# Replacements in a minibinder against archaeal uL13

The target is the archaeal large ribosomal subunit protein uL13.

Target sequence: MVEYAHSKPVDPEEWTVIDAENAVLGRLASVVAKRILKGERIAVINTEKAIITGKKNTIKEEWLQKIQRGDPKKGPFYPRRPDLIFRRVVRGMLPWKTKRGREAFKRLRAYIGTPRWVEEANIEPERVAEADMSRLGHLWYVTLGELSEELGYQMPGGQ

Starting binder: DVSSDFALFLLGLYGATGRNPFKFKDKETEKKFKSLMKKFFEEDDEKALEEAIEILKEFLKENQ

Predicted complex (target, then binder):
Amino acid sequence: MVEYAHSKPVDPEEWTVIDAENAVLGRLASVVAKRILKGERIAVINTEKAIITGKKNTIKEEWLQKIQRGDPKKGPFYPRRPDLIFRRVVRGMLPWKTKRGREAFKRLRAYIGTPRWVEEANIEPERVAEADMSRLGHLWYVTLGELSEELGYQMPGGQ
Amino acid sequence: DVSSDFALFLLGLYGATGRNPFKFKDKETEKKFKSLMKKFFEEDDEKALEEAIEILKEFLKENQ
Repeated sequence: MVEYAHSKPVDPEEWTVIDAENAVLGRLASVVAKRILKGERIAVINTEKAIITGKKNTIKEEWLQKIQRGDPKKGPFYPRRPDLIFRRVVRGMLPWKTKRGREAFKRLRAYIGTPRWVEEANIEPERVAEADMSRLGHLWYVTLGELSEELGYQMPGGQ
Repeated sequence: DVSSDFALFLLGLYGATGRNPFKFKDKETEKKFKSLMKKFFEEDDEKALEEAIEILKEFLKENQ
């Protein structure tokens, strides 16, 4: 089942499918933001397998301390699910104050794993070379799924 | 030591809140950063993105 409810059915011929596995999250998000701003409809799959460079504890501290800031009021509560985190990173790069940015965001769908409509259409997912992790040297990294679990999200599959 | 890729990740996360973790004290630097990002999005200028990332990295190193 799709975690993020999308109100319209997907026409597979209208959507570009990008595989996030082993893609560097920040780089992938910048490319996705650019392409949806140009009008492309993009479905990003395997978001839990995207990577974030850095040591796990450092990344977690940035999330908890700086993203939440300890503000007791409300603000946007940052999601703990990998697909929602990915969407939030892309949204942050868009010109959100404009209609153009808000309309572009409607052209993005993100998934944990591979949704059935992608499998049924036999779509070969695109890989974004600019974000490929093979460009990393000997840097530490974690997957978005691992970060998500550190933030308290329980991945489907139970145990 | 903050990597280029982690700096972009933080930019995206903070941008969604309207809070700017990159408080450039120099207005000229902030204007340059925004201009570079605009070139990346509007002109497909990949080198502009790399220059913007270097600005982010320098800022983050100074604030560690």

Every structure and outcome here is a computed prediction; none is measured.

## S3N + R19E + D44Q

Problem: The starting binder is the current lead. Its S3 hydrogen-bonds to target T53, R19 lies against the like-charged target R69, and D44 forms salt bridges with target K34 and K38. Is predicted binding lower or higher after S3N + R19E + D44Q?

Solution: Much lower, with no reliable pose. Removing D44's charge may contribute, but the replacements cannot be separated.

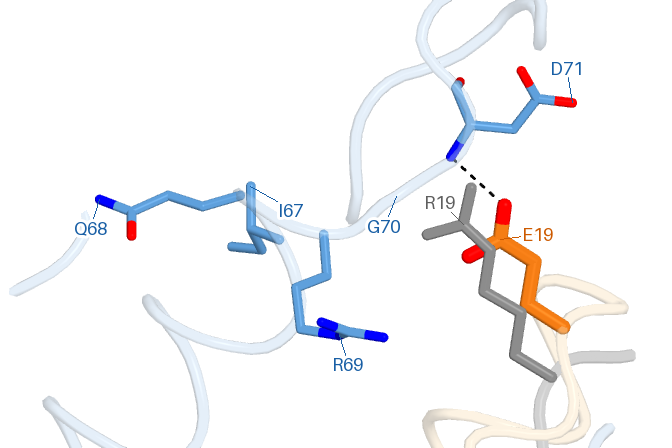
R19E near target R69, with the old side chain gray, the new one orange and target residues blue. Each close-up shows one of several predicted models, with close polar atoms joined by dashes; the text follows the consensus of the predictions, so the two can differ.

## E50K

Problem: Binder E50, in helix 3, forms a salt bridge with target R27. Is E50K predicted to be enhancing, neutral or detrimental?

Solution: Strongly detrimental, leaving the pose uncertain. Reversing the charge probably turns attraction to R27 into repulsion.

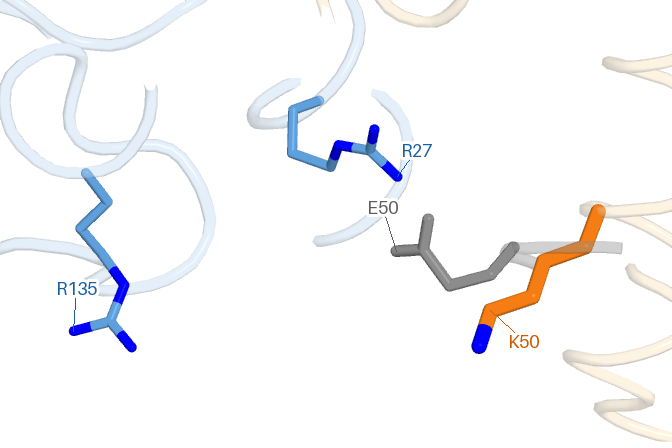
E50K with target R27 and R135.

## F9Q + L10N + R19Y

Problem: Binder F9, in helix 1, packs against target L25, I52, W63 and V89; L10 meets target E62, and R19 target R69. Is F9Q + L10N + R19Y favourable or unfavourable for predicted binding?

Solution: Unfavourable. Q9 loses V89, N10 hydrogen-bonds to target K66, and Y19 only grazes R69. A polar amide probably suits the hydrophobic patch around position 9 poorly.

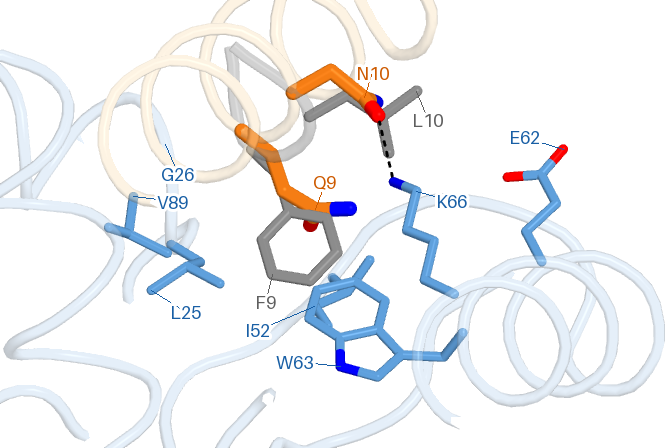
F9Q and L10N with target L25, I52, W63, K66 and V89.

## G15A + F40L + I53K

Problem: Binder G15 and I53 brush target G92 and R27 respectively, while F40 rests on target S30 and K34. Claim: G15A + F40L + I53K and the current lead are predicted to bind about equally. True or false?

Solution: False; the variant fares far worse and has no dependable pose. Reduced packing at 40 or added positive charge near R27 could contribute.

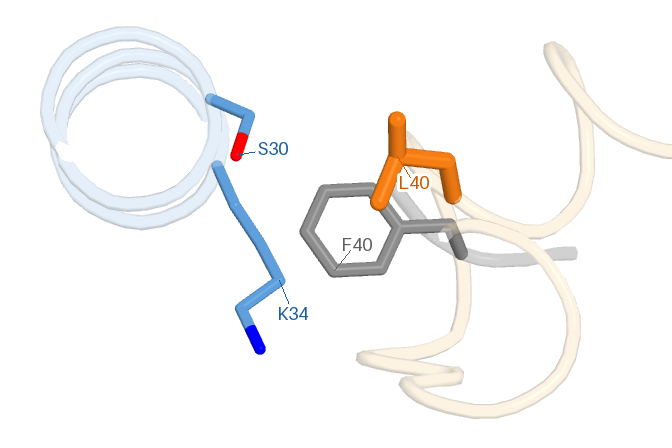
F40L overlaid on the earlier pose, with target S30 and K34.

## F6W + Y14W + E46R

Problem: Binder F6 contacts target I52, I59 and E62, and Y14 target K66 and I67. Binder E46 pairs with target K34 but lies near the like-charged E130. Does F6W + Y14W + E46R lower or raise predicted binding?

Solution: It lowers it. W6 keeps its packing and hydrogen-bonds to E62, but W14 loses I67 and R46 loses the salt bridge. Those losses may outweigh the gain.

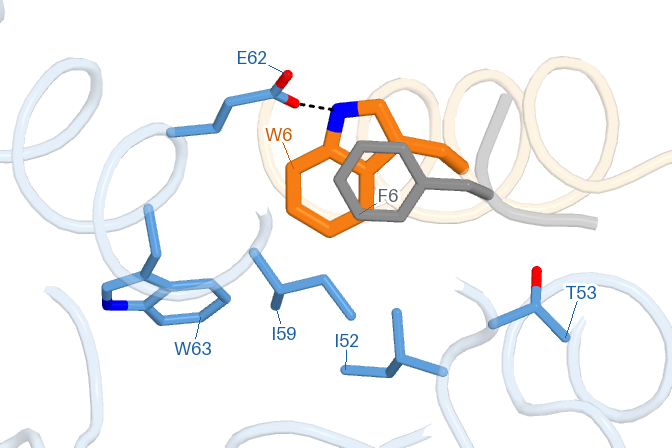
F6W with target I52, I59 and E62.

## L13W + R19N + F40L

Problem: Binder L13 packs against target W63, I67 and V89, R19 against target R69, and F40 against target S30 and K34. Classify the predicted effect of L13W + R19N + F40L: enhancing, neutral or detrimental?

Solution: Strongly detrimental. W13 trades V89 for target Y78, P79, I85 and R88, while N19 and L40 make little contact. The wider reach of tryptophan apparently fails to compensate, or is itself a poor fit.

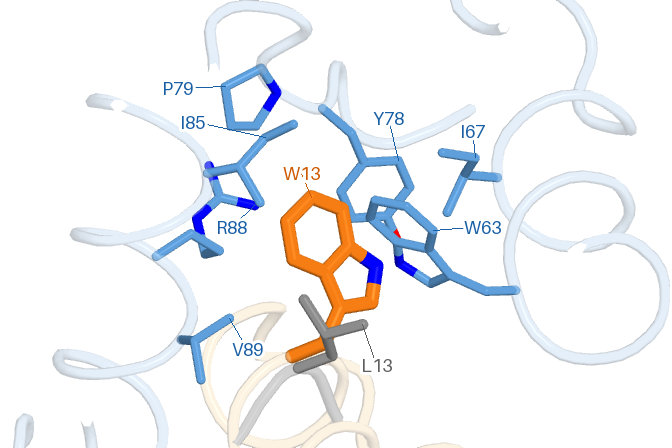
L13W with target W63, Y78, I85 and R88.

## F41Q

Problem: Binder F41, in helix 2, lies against target A33, K34, L37 and M93. State whether F41Q is favourable or unfavourable for predicted binding.

Solution: Favourable; this becomes the current lead. Q41 hydrogen-bonds to the backbone of target G92 and packs along M93, L94 and P95, while binder F40 moves onto M93. The amide offers a hydrogen bond that phenylalanine cannot, which may help seat helix 2.

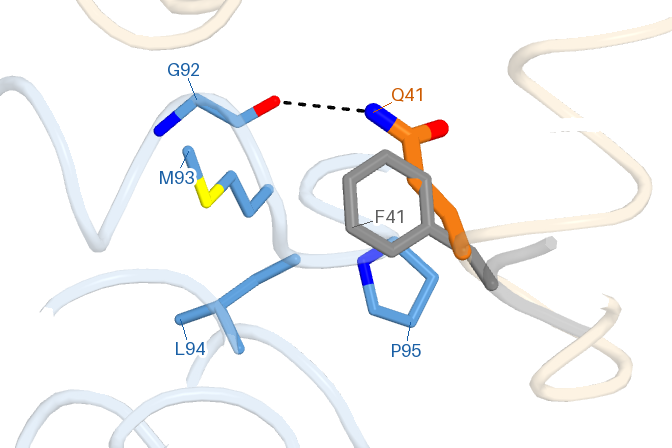
F41Q with target G92 to P95, the earlier binder overlaid on the variant's pose.

## G12F + L13F + F40L

Problem: Binder G12 lightly touches target R88, V89, G92 and M93. Binder L13 now contacts target W63, Y78 and V89, and F40 target M93. Claim: G12F + L13F + F40L leaves predicted binding about the same. True or false?

Solution: False; it is far worse. F12 meets G92 and M93, and F13 spreads to target P79, I85 and R88, but L40 disengages and binder A16 loses its contacts. The added rings may crowd helix 1.

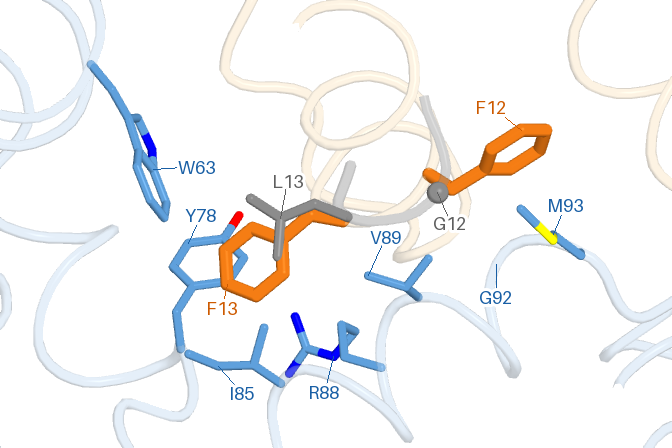
G12F and L13F with target W63, Y78, R88 and M93.

## F9L + L13I + D44G

Problem: Binder F9 contacts target L25, I52, W63 and V89; L13 meets target W63, Y78 and V89; and loop residue D44 pairs with target K34. Is predicted binding lower or higher after F9L + L13I + D44G?

Solution: Higher, and all three are carried forward. The pose shifts: L9 keeps every partner but W63, I13 meets W63 and target I67, and G44 skims target P95 and T98. Binder S4 gains a hydrogen bond to target R27, and D5 a salt bridge to target R135. Compact side chains may permit this reseating.

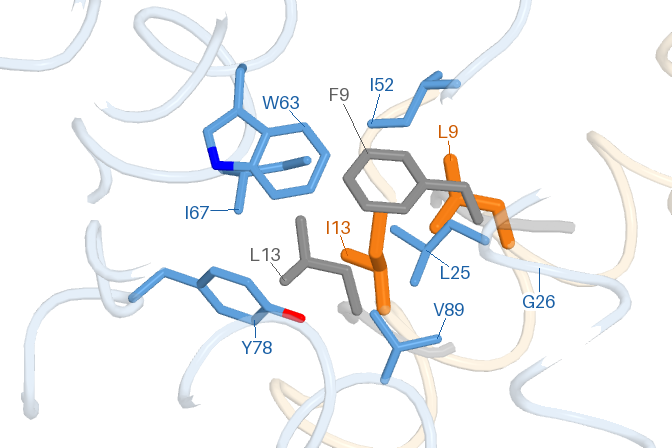
F9L and L13I with target L25, I52, W63, I67 and V89.

## F6Q + N20L + L49F

Problem: Binder F6 now rests on target I52, while N20 and L49 have no stable target partner. Is F6Q + N20L + L49F expected to be enhancing, neutral or detrimental?

Solution: Enhancing, so this becomes the current lead. Q6 hydrogen-bonds to target T53, F49 reaches target M93, and L20 remains unengaged. The new bond and the ring's packing against methionine could both help.

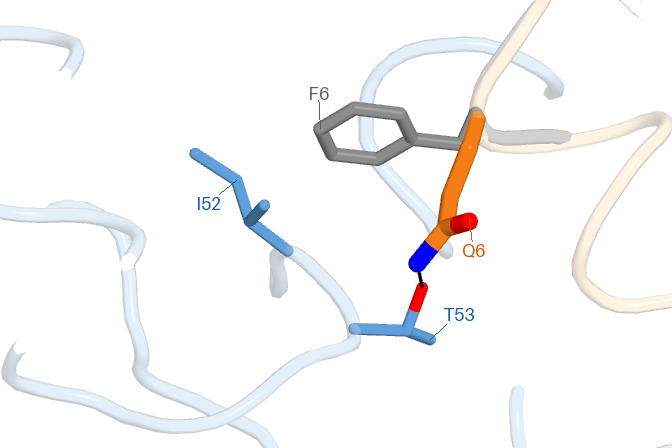
F6Q with target I52 and T53.

## A16Q + Q41Y + E42H

Problem: Binder A16 touches target R88. Binder Q41 now shares a backbone hydrogen bond with target K97, which also forms a salt bridge with binder E42. Is A16Q + Q41Y + E42H favourable or unfavourable for predicted binding?

Solution: Strongly unfavourable. Q16 adds target Y78 and Y41 bonds to the backbone of target G92, but H42 only packs on K97. Losing that charge pair is a plausible cost.

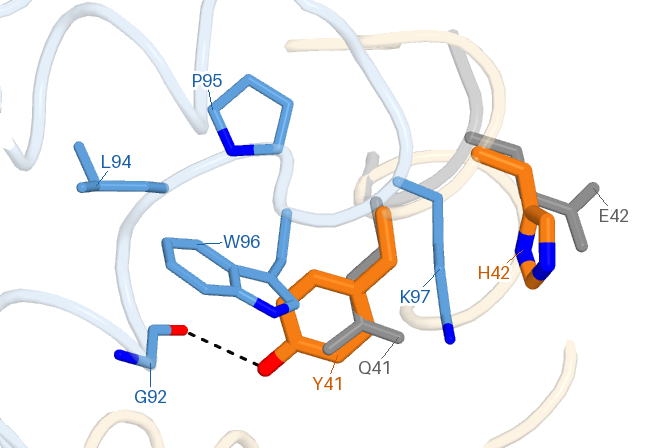
Q41Y and E42H with target G92 and K97.

## M37Q + E43G + G44Y

Problem: Binder M37 brushes target G92, E43 target T98, and G44 target P95 and T98. Claim: M37Q + E43G + G44Y and the current lead have similar predicted affinity. True or false?

Solution: False; the variant is far worse. Q37 and G43 remain marginal, and Y44 packs on target L37 and P95. However, binder F40 loses P95 and E42 loses target K97, suggesting that the end of helix 2 is displaced.

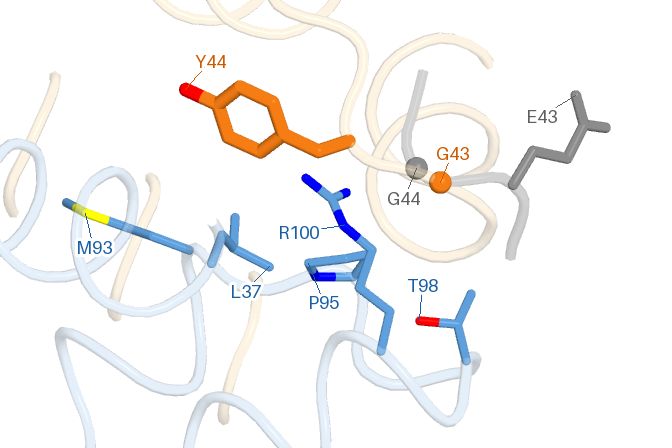
E43G and G44Y with target L37, P95 and T98.

## G12E

Problem: Binder G12, in helix 1, sits close to target R88, V89, G92 and M93. Does G12E lower or raise predicted binding?

Solution: It lowers it greatly. E12 forms a salt bridge with target K66 and a hydrogen bond with target Y78, yet binder D5, Q6 and L8 lose target R135, T53 and R27 respectively. As with phenylalanine, a large side chain here probably disturbs the helix's fit.

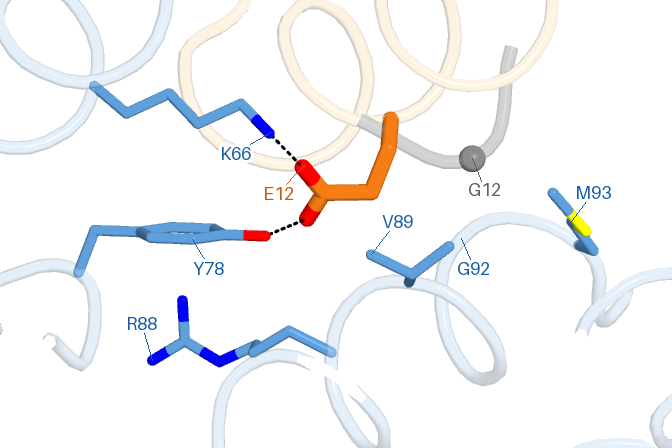
G12E with target K66, Y78, R88 and V89.

## V2A

Problem: Binder V2 grazes target T53 and L136. Classify V2A's predicted effect: enhancing, neutral or detrimental?

Solution: Neutral; the current lead stays. A2 still brushes L136, and this peripheral position probably contributes little.

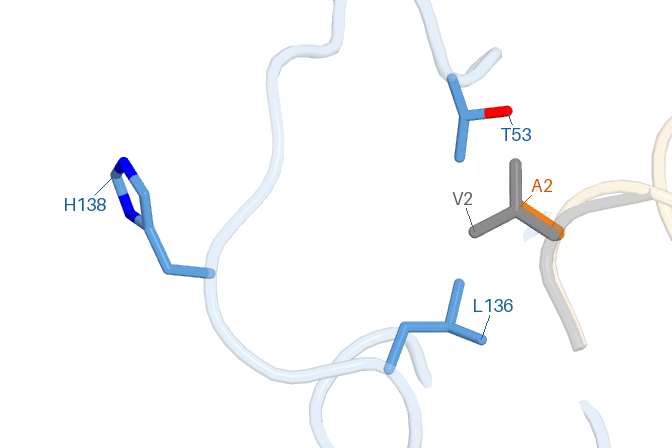
V2A with target T53 and L136.

## R19K

Problem: Binder loop residue R19 now hydrogen-bonds to the backbone of target R69. State whether R19K is favourable or unfavourable for predicted binding.

Solution: Neither; it looks neutral and is not kept. K19 only skims target G70 and D71, so the hydrogen bond seems dispensable.

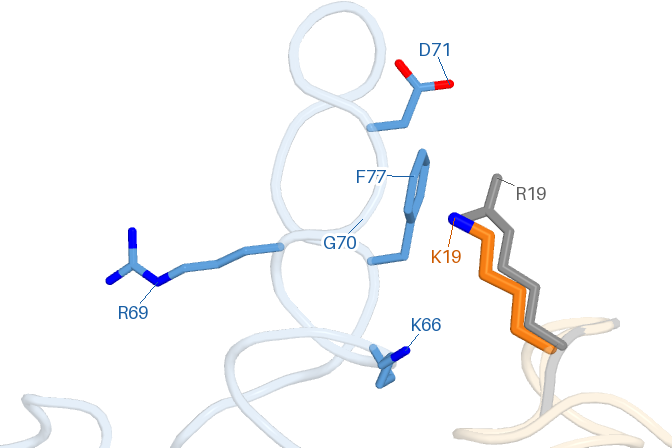
R19K with target R69, G70 and D71.

## L8T + L11Y + R19F

Problem: Binder L8 covers target G26, R27 and S30, L11 brushes target G92 and M93, and R19 bonds to target R69. Claim: L8T + L11Y + R19F leaves predicted binding about unchanged. True or false?

Solution: False; it is far worse. T8 keeps only G26, Y11 meets M93, and F19 contacts R69 and target K66. Binder D5 and Q6 lose their bonds to target R135 and T53. The new rings may unsettle the fit, but the cause is unclear.

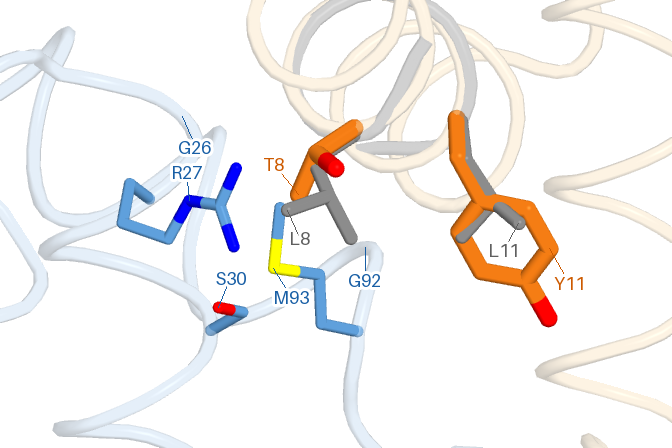
L8T and L11Y with target G26, R27, S30 and M93.

## L8K + Q41M + F49M

Problem: Binder L8 covers target G26, R27 and S30, Q41 bonds through its backbone to target K97, and F49 packs on target M93. Is predicted binding lower or higher after L8K + Q41M + F49M?

Solution: Neither; essentially the same, so the current lead stays. K8 keeps only G26, M49 barely reaches M93, and binder D5 loses target R135. M41 retains the backbone bond and adds target P95 and W96, perhaps offsetting those losses.

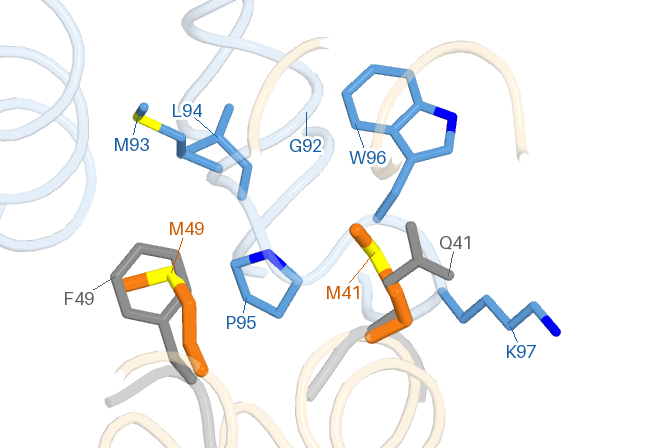
Q41M and F49M with target M93, P95, W96 and K97.

## What the target wants

The best design carries F6Q + F9L + L13I + N20L + F41Q + D44G + L49F. It is predicted to bind far better than the start, with a confidently modelled interface.

Final binder: DVSSDQALLLLGIYGATGRLPFKFKDKETEKKFKSLMKKFQEEGDEKAFEEAIEILKEFLKENQ

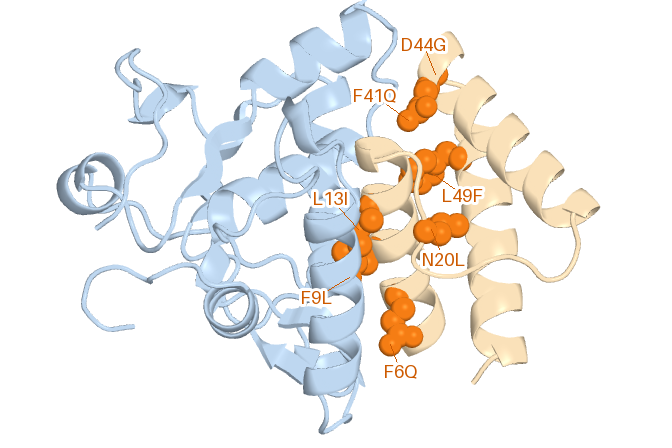
The final complex, with the target pale blue, the binder pale orange and changed side chains as orange spheres.

In binder helix 1, the predictions favor compact hydrophobic residues at 9 and 13, against target L25, I52, V89 and W63, with glycine at 12. Polar S4, Q6 and acidic D5 engage target R27, T53 and R135. Further along the binder, they favor F40 and F49 against target M93, glutamine or perhaps methionine at 41, an acid at 42 for target K97, and glycine at 44. Most of these preferences are inferred from combined replacements.

The clearest changes to avoid are glutamate at 12 and, in the starting pose, lysine at 50 facing target R27. Aromatic rings at 13 and leucine at 40 also appear only in much poorer variants. Extra contacts alone do not improve predicted binding when they come at the expense of existing ones.